# Design review: a minibinder for a bacterial alpha-D-phosphohexomutase domain

The starting design is a 66-residue minibinder that lays two strands against strands of its target and reaches across the neighbouring helices. The target is a bacterial alpha-D-phosphohexomutase alpha/beta/alpha domain-containing protein, possibly one domain of it.

Target sequence: MNYLEKYHFWLENEYFDEKAKAELCALTGNEEEIKDRFYKNLQFGTGGLRGKIGMGTNRMNIYTVSRATQGLADYLIEKAREQQDSQQYLNRGVVIAYDCRHKSREFAETTALVLNANNIKASFF

Starting design: MVIALPEVPRDEARRIAREVLAEQARRSPGDVFEISVVASPAELRRMARQMPPLGDPEGLSRVPLR

A model of the two together, with the target as the first chain:
């Protein structure tokens, strides 16, 4: 999908909530911003993910954080198979730490939700 | 935000997470968010090779977010 097709997919698909759609709708006429938000996807770099907060595939939001977390979950499940006790590895789980900055709690809760759905324990600091 | 992988001892995870959170706060403007993973360098390289590009609509998490 090109970046305009991605933009319209987010506006039109029921998966995305009304807050996301309102934010994206407000971008009408701002072609440069729409392109910047959708021309590429965020990618895990060396040890993490970093981006501007906002809606879009190239932004930090509950949808891109969820997708990144599912990728981490898949990695941990593969790694668990290499352990002597796979279930113990996943039950030991990850520790999530966050601070009071904008969106920190929301993204941390999203991360825990996705990990728990994959039967991976998530503990907060 | 910091995520420590299962291999990291909990006391070490807590100490490193505090340092990383403080660094994230210093280097990131208020409109930028950062997730850092705490793991060995070998694990970080392996994880980076295996992670797919984000934002694919078919690849979105099926977990209810609301």
């Amino acid at each position: 999908m090109n970046y305009l097709e991605k933009y319209h997919f987010w506006l039109e698909n029921e998966y995305f909530d009304e807050k996301a759609k309102a934010e994206l709708c407000a971008l009408t006429g701002n072609e440069e911003e729409i392109k910047d938000r959708f021309y590429k996807n965020l990618q895990f770099g060396t040890g993490g993910l970093r981006g501007k907060i906002g809606m879009g595939t190239n932004r930090m939001n509950i949808y891109t954080v969820s997708r990144a977390t599912q990728g981490l979950a898949d990695y941990l499940i593969e790694k668990a198979r290499e352990q002597q006790d796979s279930q113990q590895y996943l039950n030991r789980g990850v520790v999530i730490a966050y601070d009071c900055r904008h969106k920190s709690r929301e993204f941390a809760e999203t991360t825990a939700l996705v990990l728990n759905a994959n039967n991976i324990k998530a503990s907060f600091f | 935000m910091v995520i420590a992988l299962p291999e990291v001892p909990r006391d070490e995870a807590r100490r490193i997470a505090r340092e990383v959170l403080a660094e994230q706060a210093r280097r990131s403007p208020g409109d930028v968010f950062e997730i850092s993973v705490v793991a060995s360098p070998a694990e970080l390289r392996r994880m980076a090779r295996q992670m797919p590009p984000l934002g694919d609509p078919e690849g979105l998490s099926r977990v209810p977010l609301r």

All structures and outcomes here are computed predictions, and real binding may differ.

The binder's first strand pairs with target V95 and A97, and its second with target G47, L49 and G51. Its first helix covers target V95, A97, Y98 and F125, while its second lies against target F44 and Y75. A loop, a short third helix and the tail continue past target R67 toward F9 and Y15. Each candidate edits the running best, initially this design.

## The strands and their flanking helices

Candidate 1 makes R to E at position 14, L to E at position 21, E to H at position 34 and R to N at position 46. The predicted effect is strongly negative. Position 21 gives up packing against target A97 and Y98 and puts a negative charge beside target D99, a plausible source of repulsion. Positions 34 and 46 also lose salt bridges to target R50 and E82, so the cost may be shared.

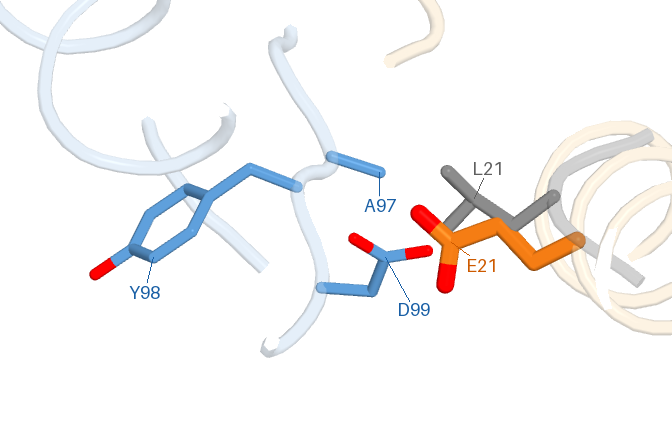
L to E at position 21 near target A97, Y98 and D99, with the old side chain gray, the new one orange and target residues blue. Only one of the repeated predictions is pictured each time, with dashes for its possible hydrogen bonds; the discussion ignores those that don't recur across predictions.

Candidate 2 combines A to F at position 17, A to T at position 25, F to L at position 33 and R to Y at position 46, for a negative predicted effect. Binder F17 gains packing against target V95, A97 and F125. However, binder L33 no longer reaches target M60 and S104, and the salt bridges to target E82 and R50 disappear. Leucine may fill the aromatic ring's site less well.

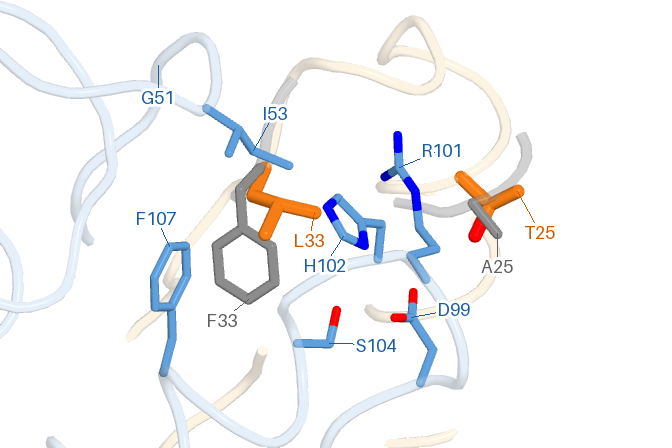
F to L at position 33 and A to T at position 25, with target G51, I53, R101, S104 and F107.

## The tail and the target's helical face

Candidate 3 makes P to A at position 64 and L to G at position 65. Its predicted effect is neutral, and the starting design stays. The tail lets go of target I62, Y63 and D17, which suggests these contacts contribute little.

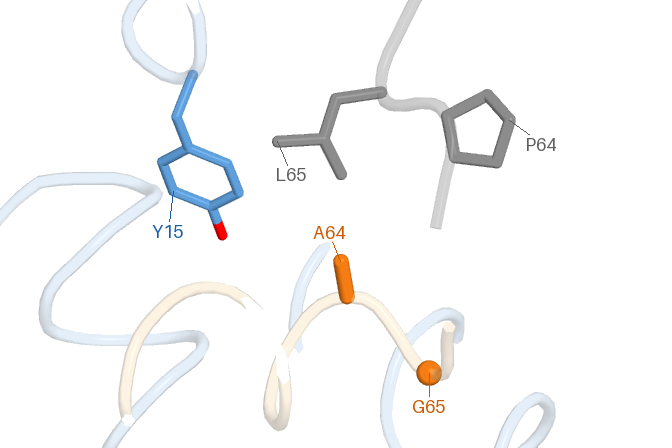
L to G at position 65 and P to A at position 64, with target Y15 and the old binder overlaid on the new pose.

Candidate 4 brings E to D at position 7, Q to K at position 50, G to D at position 55 and L to G at position 65. The predicted effect is positive, and all four edits enter the running best. Binder K50 adds a salt bridge to target E78 while still resting on target Y75, and binder D7 preserves the bridge to target K79. The added charge pair may help, although no edit is isolated.

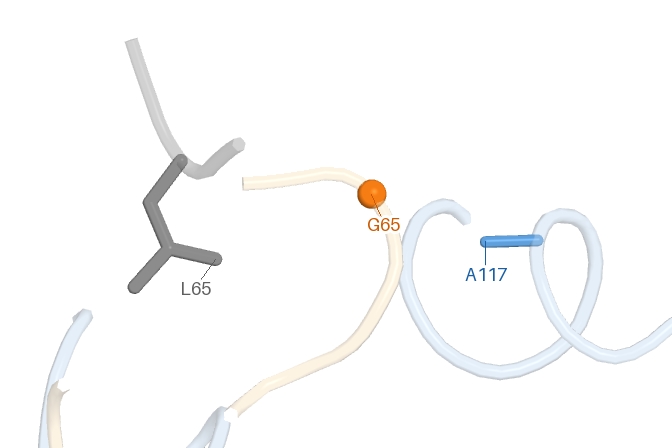
L to G at position 65, with target A117 and the old binder overlaid on the new pose.

Candidate 5 pairs V to I at position 63 with P to A at position 64. Both carry forward, as the predicted effect is positive. Binder V63 already sits against target S66 and R67 at this stage, and isoleucine offers them more nonpolar surface. Position 64 trades packing on target Q70 for a backbone hydrogen bond to it, and now touches target A117. Removing proline may let the backbone settle more favorably.

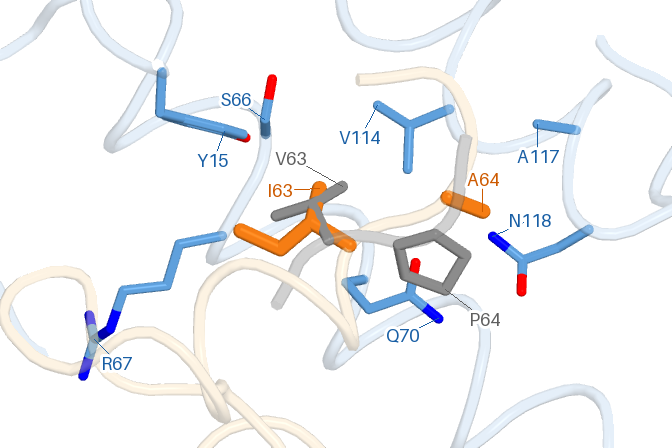
V to I at position 63 and P to A at position 64, with target S66, R67, Q70 and A117.

## The second strand, second helix and adjoining loop

Candidate 6 makes V to I at position 37 and R to N at position 66. The predicted effect is neutral, so neither is kept. Binder I37 gains contact with target F44 while position 66 leaves target Y15. These changes may be minor or may cancel.

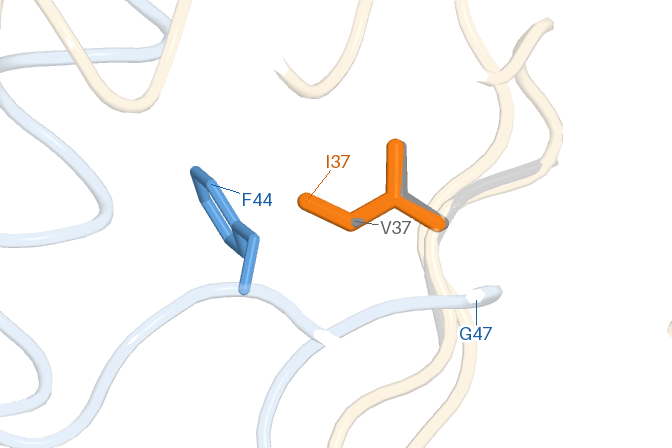
V to I at position 37, with target F44 and G47.

Candidate 7 carries V to A at position 2, I to H at position 35, L to M at position 54 and L to K at position 60. Together they have a strongly negative predicted effect. Binder H35 exchanges packing on target M60 and V65 for a hydrogen bond to target T69. In the running best, binder L54 reaches target W10 and Y63, and binder L60 meets target F9, Y15 and F16. All those aromatic contacts vanish, so lost hydrophobic packing is the likely cause.

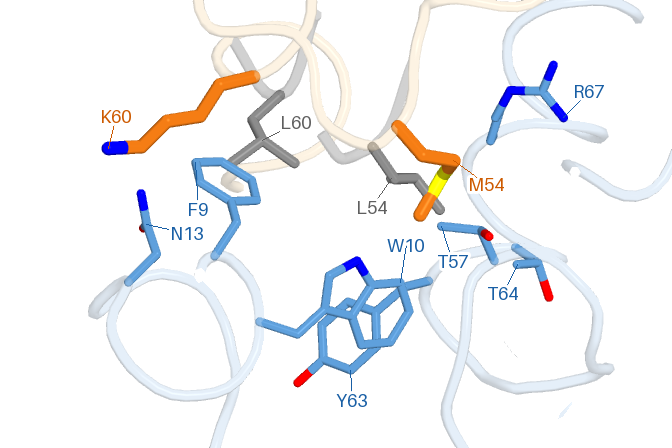
L to M at position 54 and L to K at position 60, with target F9, W10, Y63, T64 and R67.

For candidate 8, K to F at position 50 and A to P at position 64, the predicted effect is negative. Phenylalanine covers the same target helix but cannot form the salt bridge to target E78. With proline, the backbone hydrogen bond to target Q70 goes too. Added packing apparently does not replace these polar contacts.

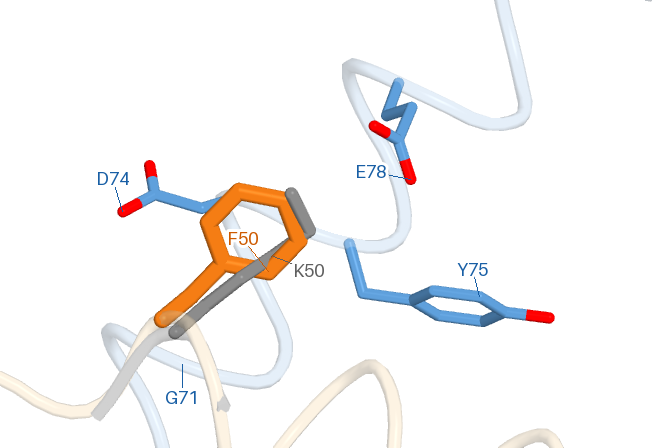
K to F at position 50, with target G71, D74, Y75 and E78.

Candidate 9 makes A to I at position 48, M to E at position 51, L to I at position 60 and R to I at position 66. The predicted effect is strongly negative. Positions 48 and 51 both lose target F44, although binder E51 gains a salt bridge to target R67. Binder I60 keeps its aromatic partners, while position 66 leaves target Y15. Uncovering target F44 and bringing a charge near it seems the likeliest problem.

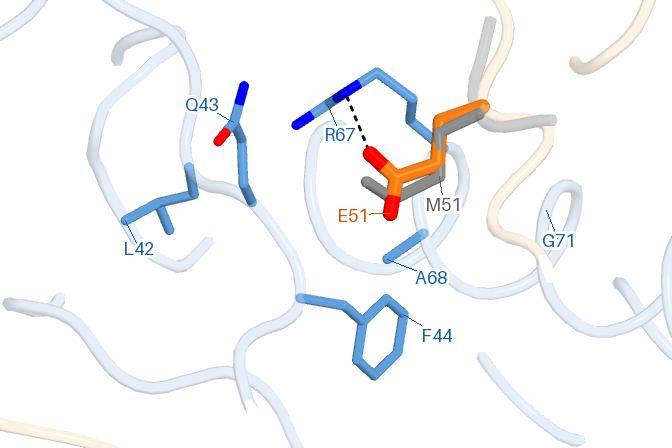
M to E at position 51, with target F44, R67, A68 and G71.

## The target's strands and nearby loops

Candidate 10 combines R to Q at position 10, R to I at position 27, S to D at position 28 and I to Q at position 63, with a strongly negative predicted effect. Binder Q10 lacks arginine's hydrogen bonds to the backbone of target R92 and G93, and binder Q63 leaves target S66 and R67. Positions 27 and 28 lose their hydrogen bonds to target R50. A new salt bridge from binder D28 to target R101 apparently cannot compensate.

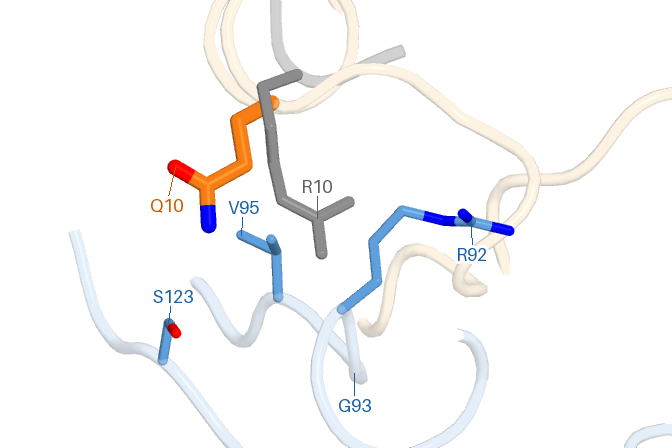
R to Q at position 10, with target R92, G93, V95 and S123.

Candidate 11 makes V to I at position 2, I to V at position 35, S to E at position 36 and M to Y at position 51. Here the predicted effect is strongly negative. Strand pairing survives, but the shorter binder V35 no longer reaches target M60 and V65. Binder Y51 keeps methionine's partners and adds a hydrogen bond to the backbone of target F44, though its rigid ring may fit poorly.

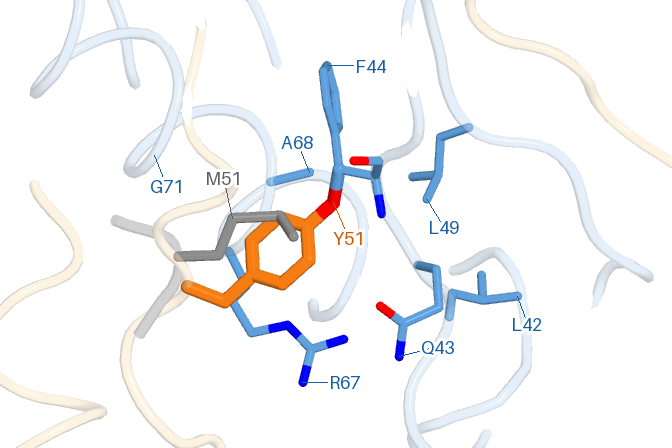
M to Y at position 51, with target F44, L49, R67 and A68.

Candidate 12, S to V at position 28 and P to A at position 57, has a neutral predicted effect and is not kept. Hydrogen bonds to target R50 and R101 disappear, and position 57 only grazes target F9. Neither original side chain appears essential.

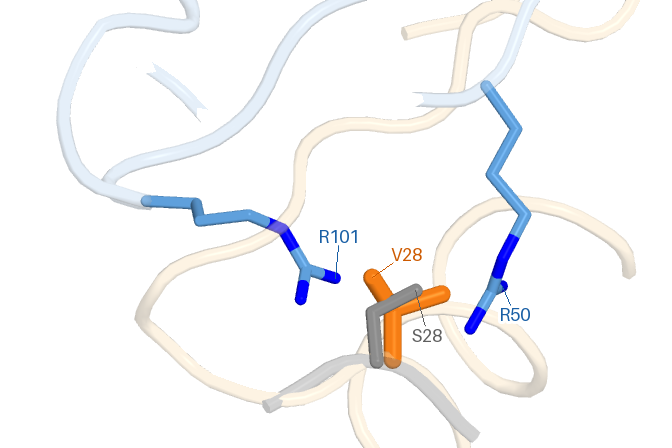
S to V at position 28, with target R50 and R101.

## Charged and aromatic patches on the target helices

Candidate 13 brings L to F at position 21, E to L at position 43, L to I at position 44 and D to A at position 55. The predicted effect is negative. Positions 43 and 55 lose salt bridges to target K79 and K6, and binder I3 loses its packing on target L72 and V94. These losses may outweigh the new contacts of binder F21 with target D99 and binder I44 with target F44.

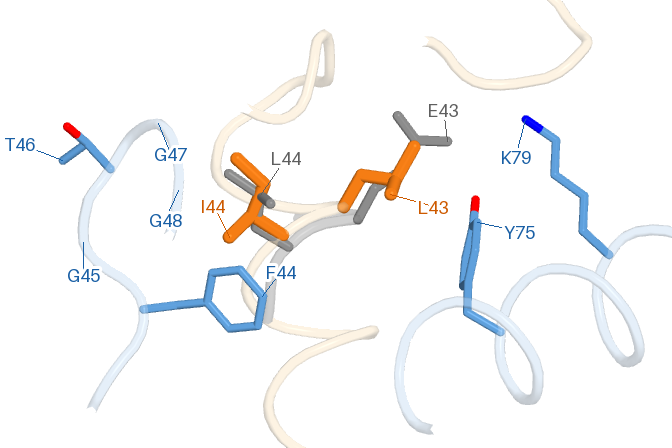
L to I at position 44 and E to L at position 43, with target F44, G47, Y75 and K79.

Candidate 14 makes A to D at position 4, S to G at position 36, R to E at position 62 and I to Y at position 63, giving a negative predicted effect. The charge reversal at position 62 removes a salt bridge to target D74, whereas binder Y63 keeps its packing and adds target Q70. Aspartate and glycine are also poor strand formers, which may contribute.

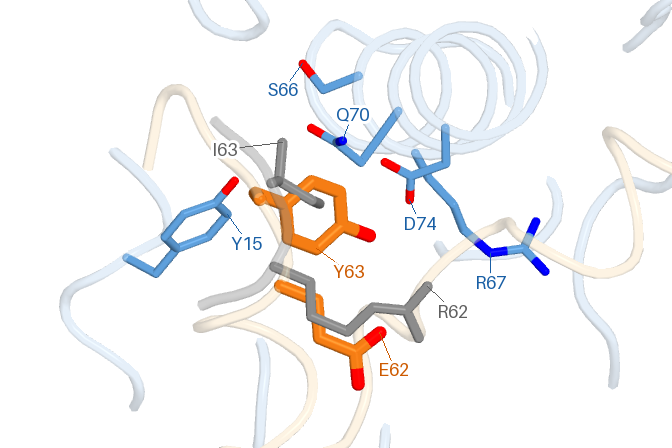
I to Y at position 63 and R to E at position 62, with target S66, R67, Q70 and D74.

Candidate 15 pairs E to D at position 34 with L to I at position 60. The predicted effect is neutral, leaving the running best unchanged. Binder D34 still bridges to target R50, and binder I60 still meets target F9, Y15 and F16. Both sites seem to tolerate a new shape when the chemistry is preserved.

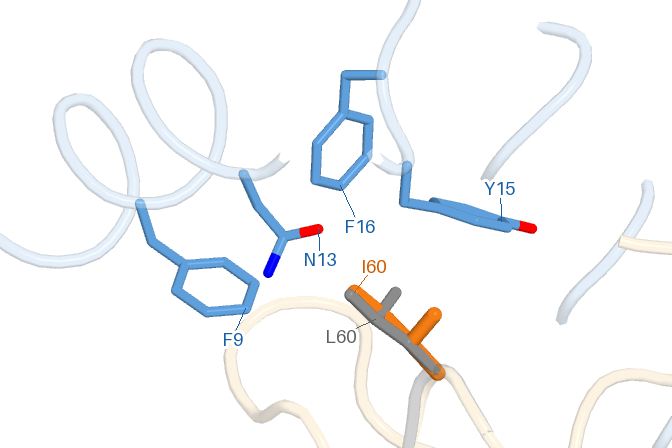
L to I at position 60, with target F9, N13, Y15 and F16.

With M to F at position 51 and L to M at position 54, candidate 16 has a strongly negative predicted effect. Binder F51 keeps target F44 but shifts from target R67 and A68 to L72. Binder M54 retains only target R67, losing W10, Y63 and T64. Both replacements are hydrophobic, so this loop probably depends on side-chain shape as well.

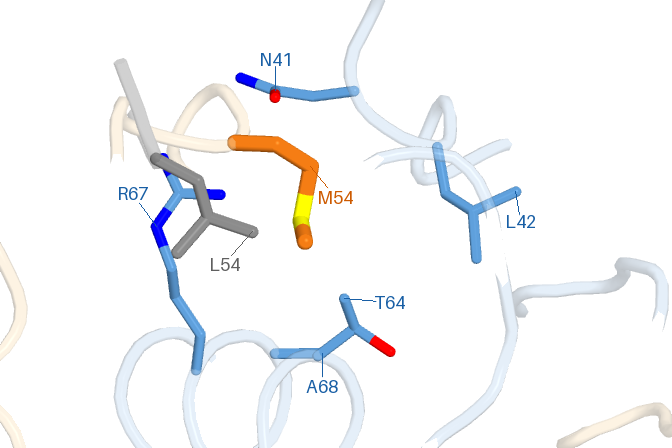
L to M at position 54, with target N41, L42, T64, R67 and A68 and the old binder overlaid on the new pose.

Candidate 17 makes R to Y at position 46 and D to S at position 55. Neither is kept, as the predicted effect is neutral. Salt bridges to target E78, E82 and K6 disappear, while both positions retain some packing. Those bridges look dispensable, which points toward the accompanying edits in candidates 1, 2 and 13.

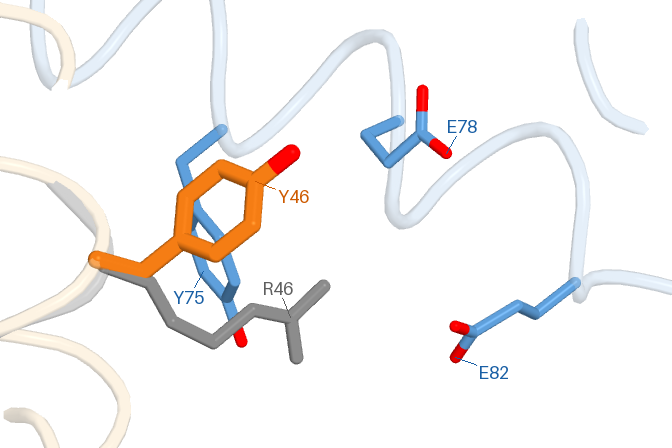
R to Y at position 46, with target Y75, E78 and E82.

Candidate 18 combines A to F at position 4, R to N at position 10, Q to D at position 24 and L to N at position 54. Its predicted effect is strongly negative. Polar binder N54 leaves the site formed by target W10, Y63, T64 and R67, and binder N10 loses the hydrogen bonds to target R92 and G93. Either loss could outweigh the packing that binder F4 adds on target V95.

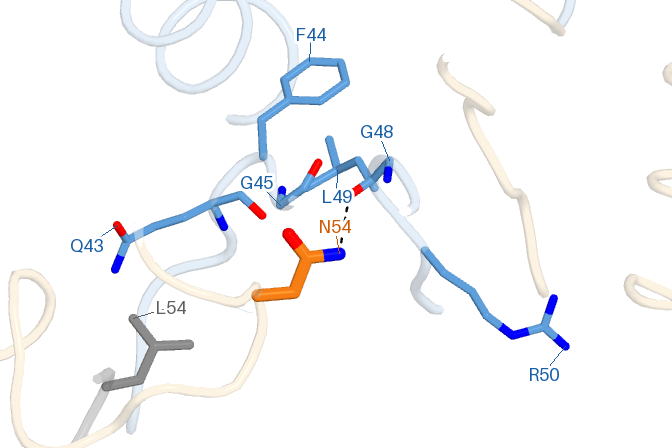
L to N at position 54, with target Q43, F44, L49 and R50 and the old binder overlaid on the new pose.

## The whole interface

The best design overall is candidate 5, whose predicted effect relative to the start is strongly positive. It differs at binder D7, K50, D55, I63, A64 and G65.

Final design: MVIALPDVPRDEARRIAREVLAEQARRSPGDVFEISVVASPAELRRMARKMPPLDDPEGLSRIAGR

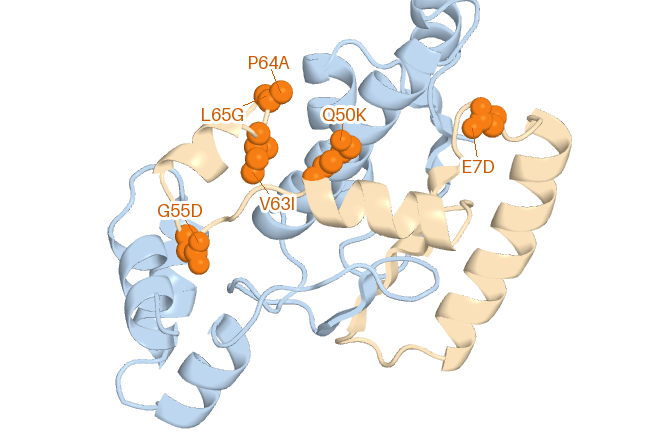
The final complex, with the target pale blue, the binder pale orange and side chains that differ from the start as orange spheres.

The predictions favor two paired binder strands supported by well-fitted hydrophobic side chains, although edits always come in groups, so each preference is an inference. Binder F33 and I35 cover the patch around target M60, binder A48 and M51 cover target F44, and binder L54 sits against target W10 and Y63. Leucine or isoleucine suits position 60, and binder I63 with A64 suits the tail.

Among polar contacts, the predictions favor binder R10 against the backbone of target R92 and G93. They also favor basic residues at positions 50 and 62 facing target E78 and D74, and acidic ones at positions 7 and 43 facing target K79 and at position 34 facing target R50. Positions 28, 46, 55, 57, 65 and 66 each tolerate at least one replacement.

The edits to avoid are those that accompany the largest predicted losses, notably shortening binder R10, putting an acid at position 21, making position 35 smaller or polar, and replacing binder M51 or L54, even with other hydrophobic residues.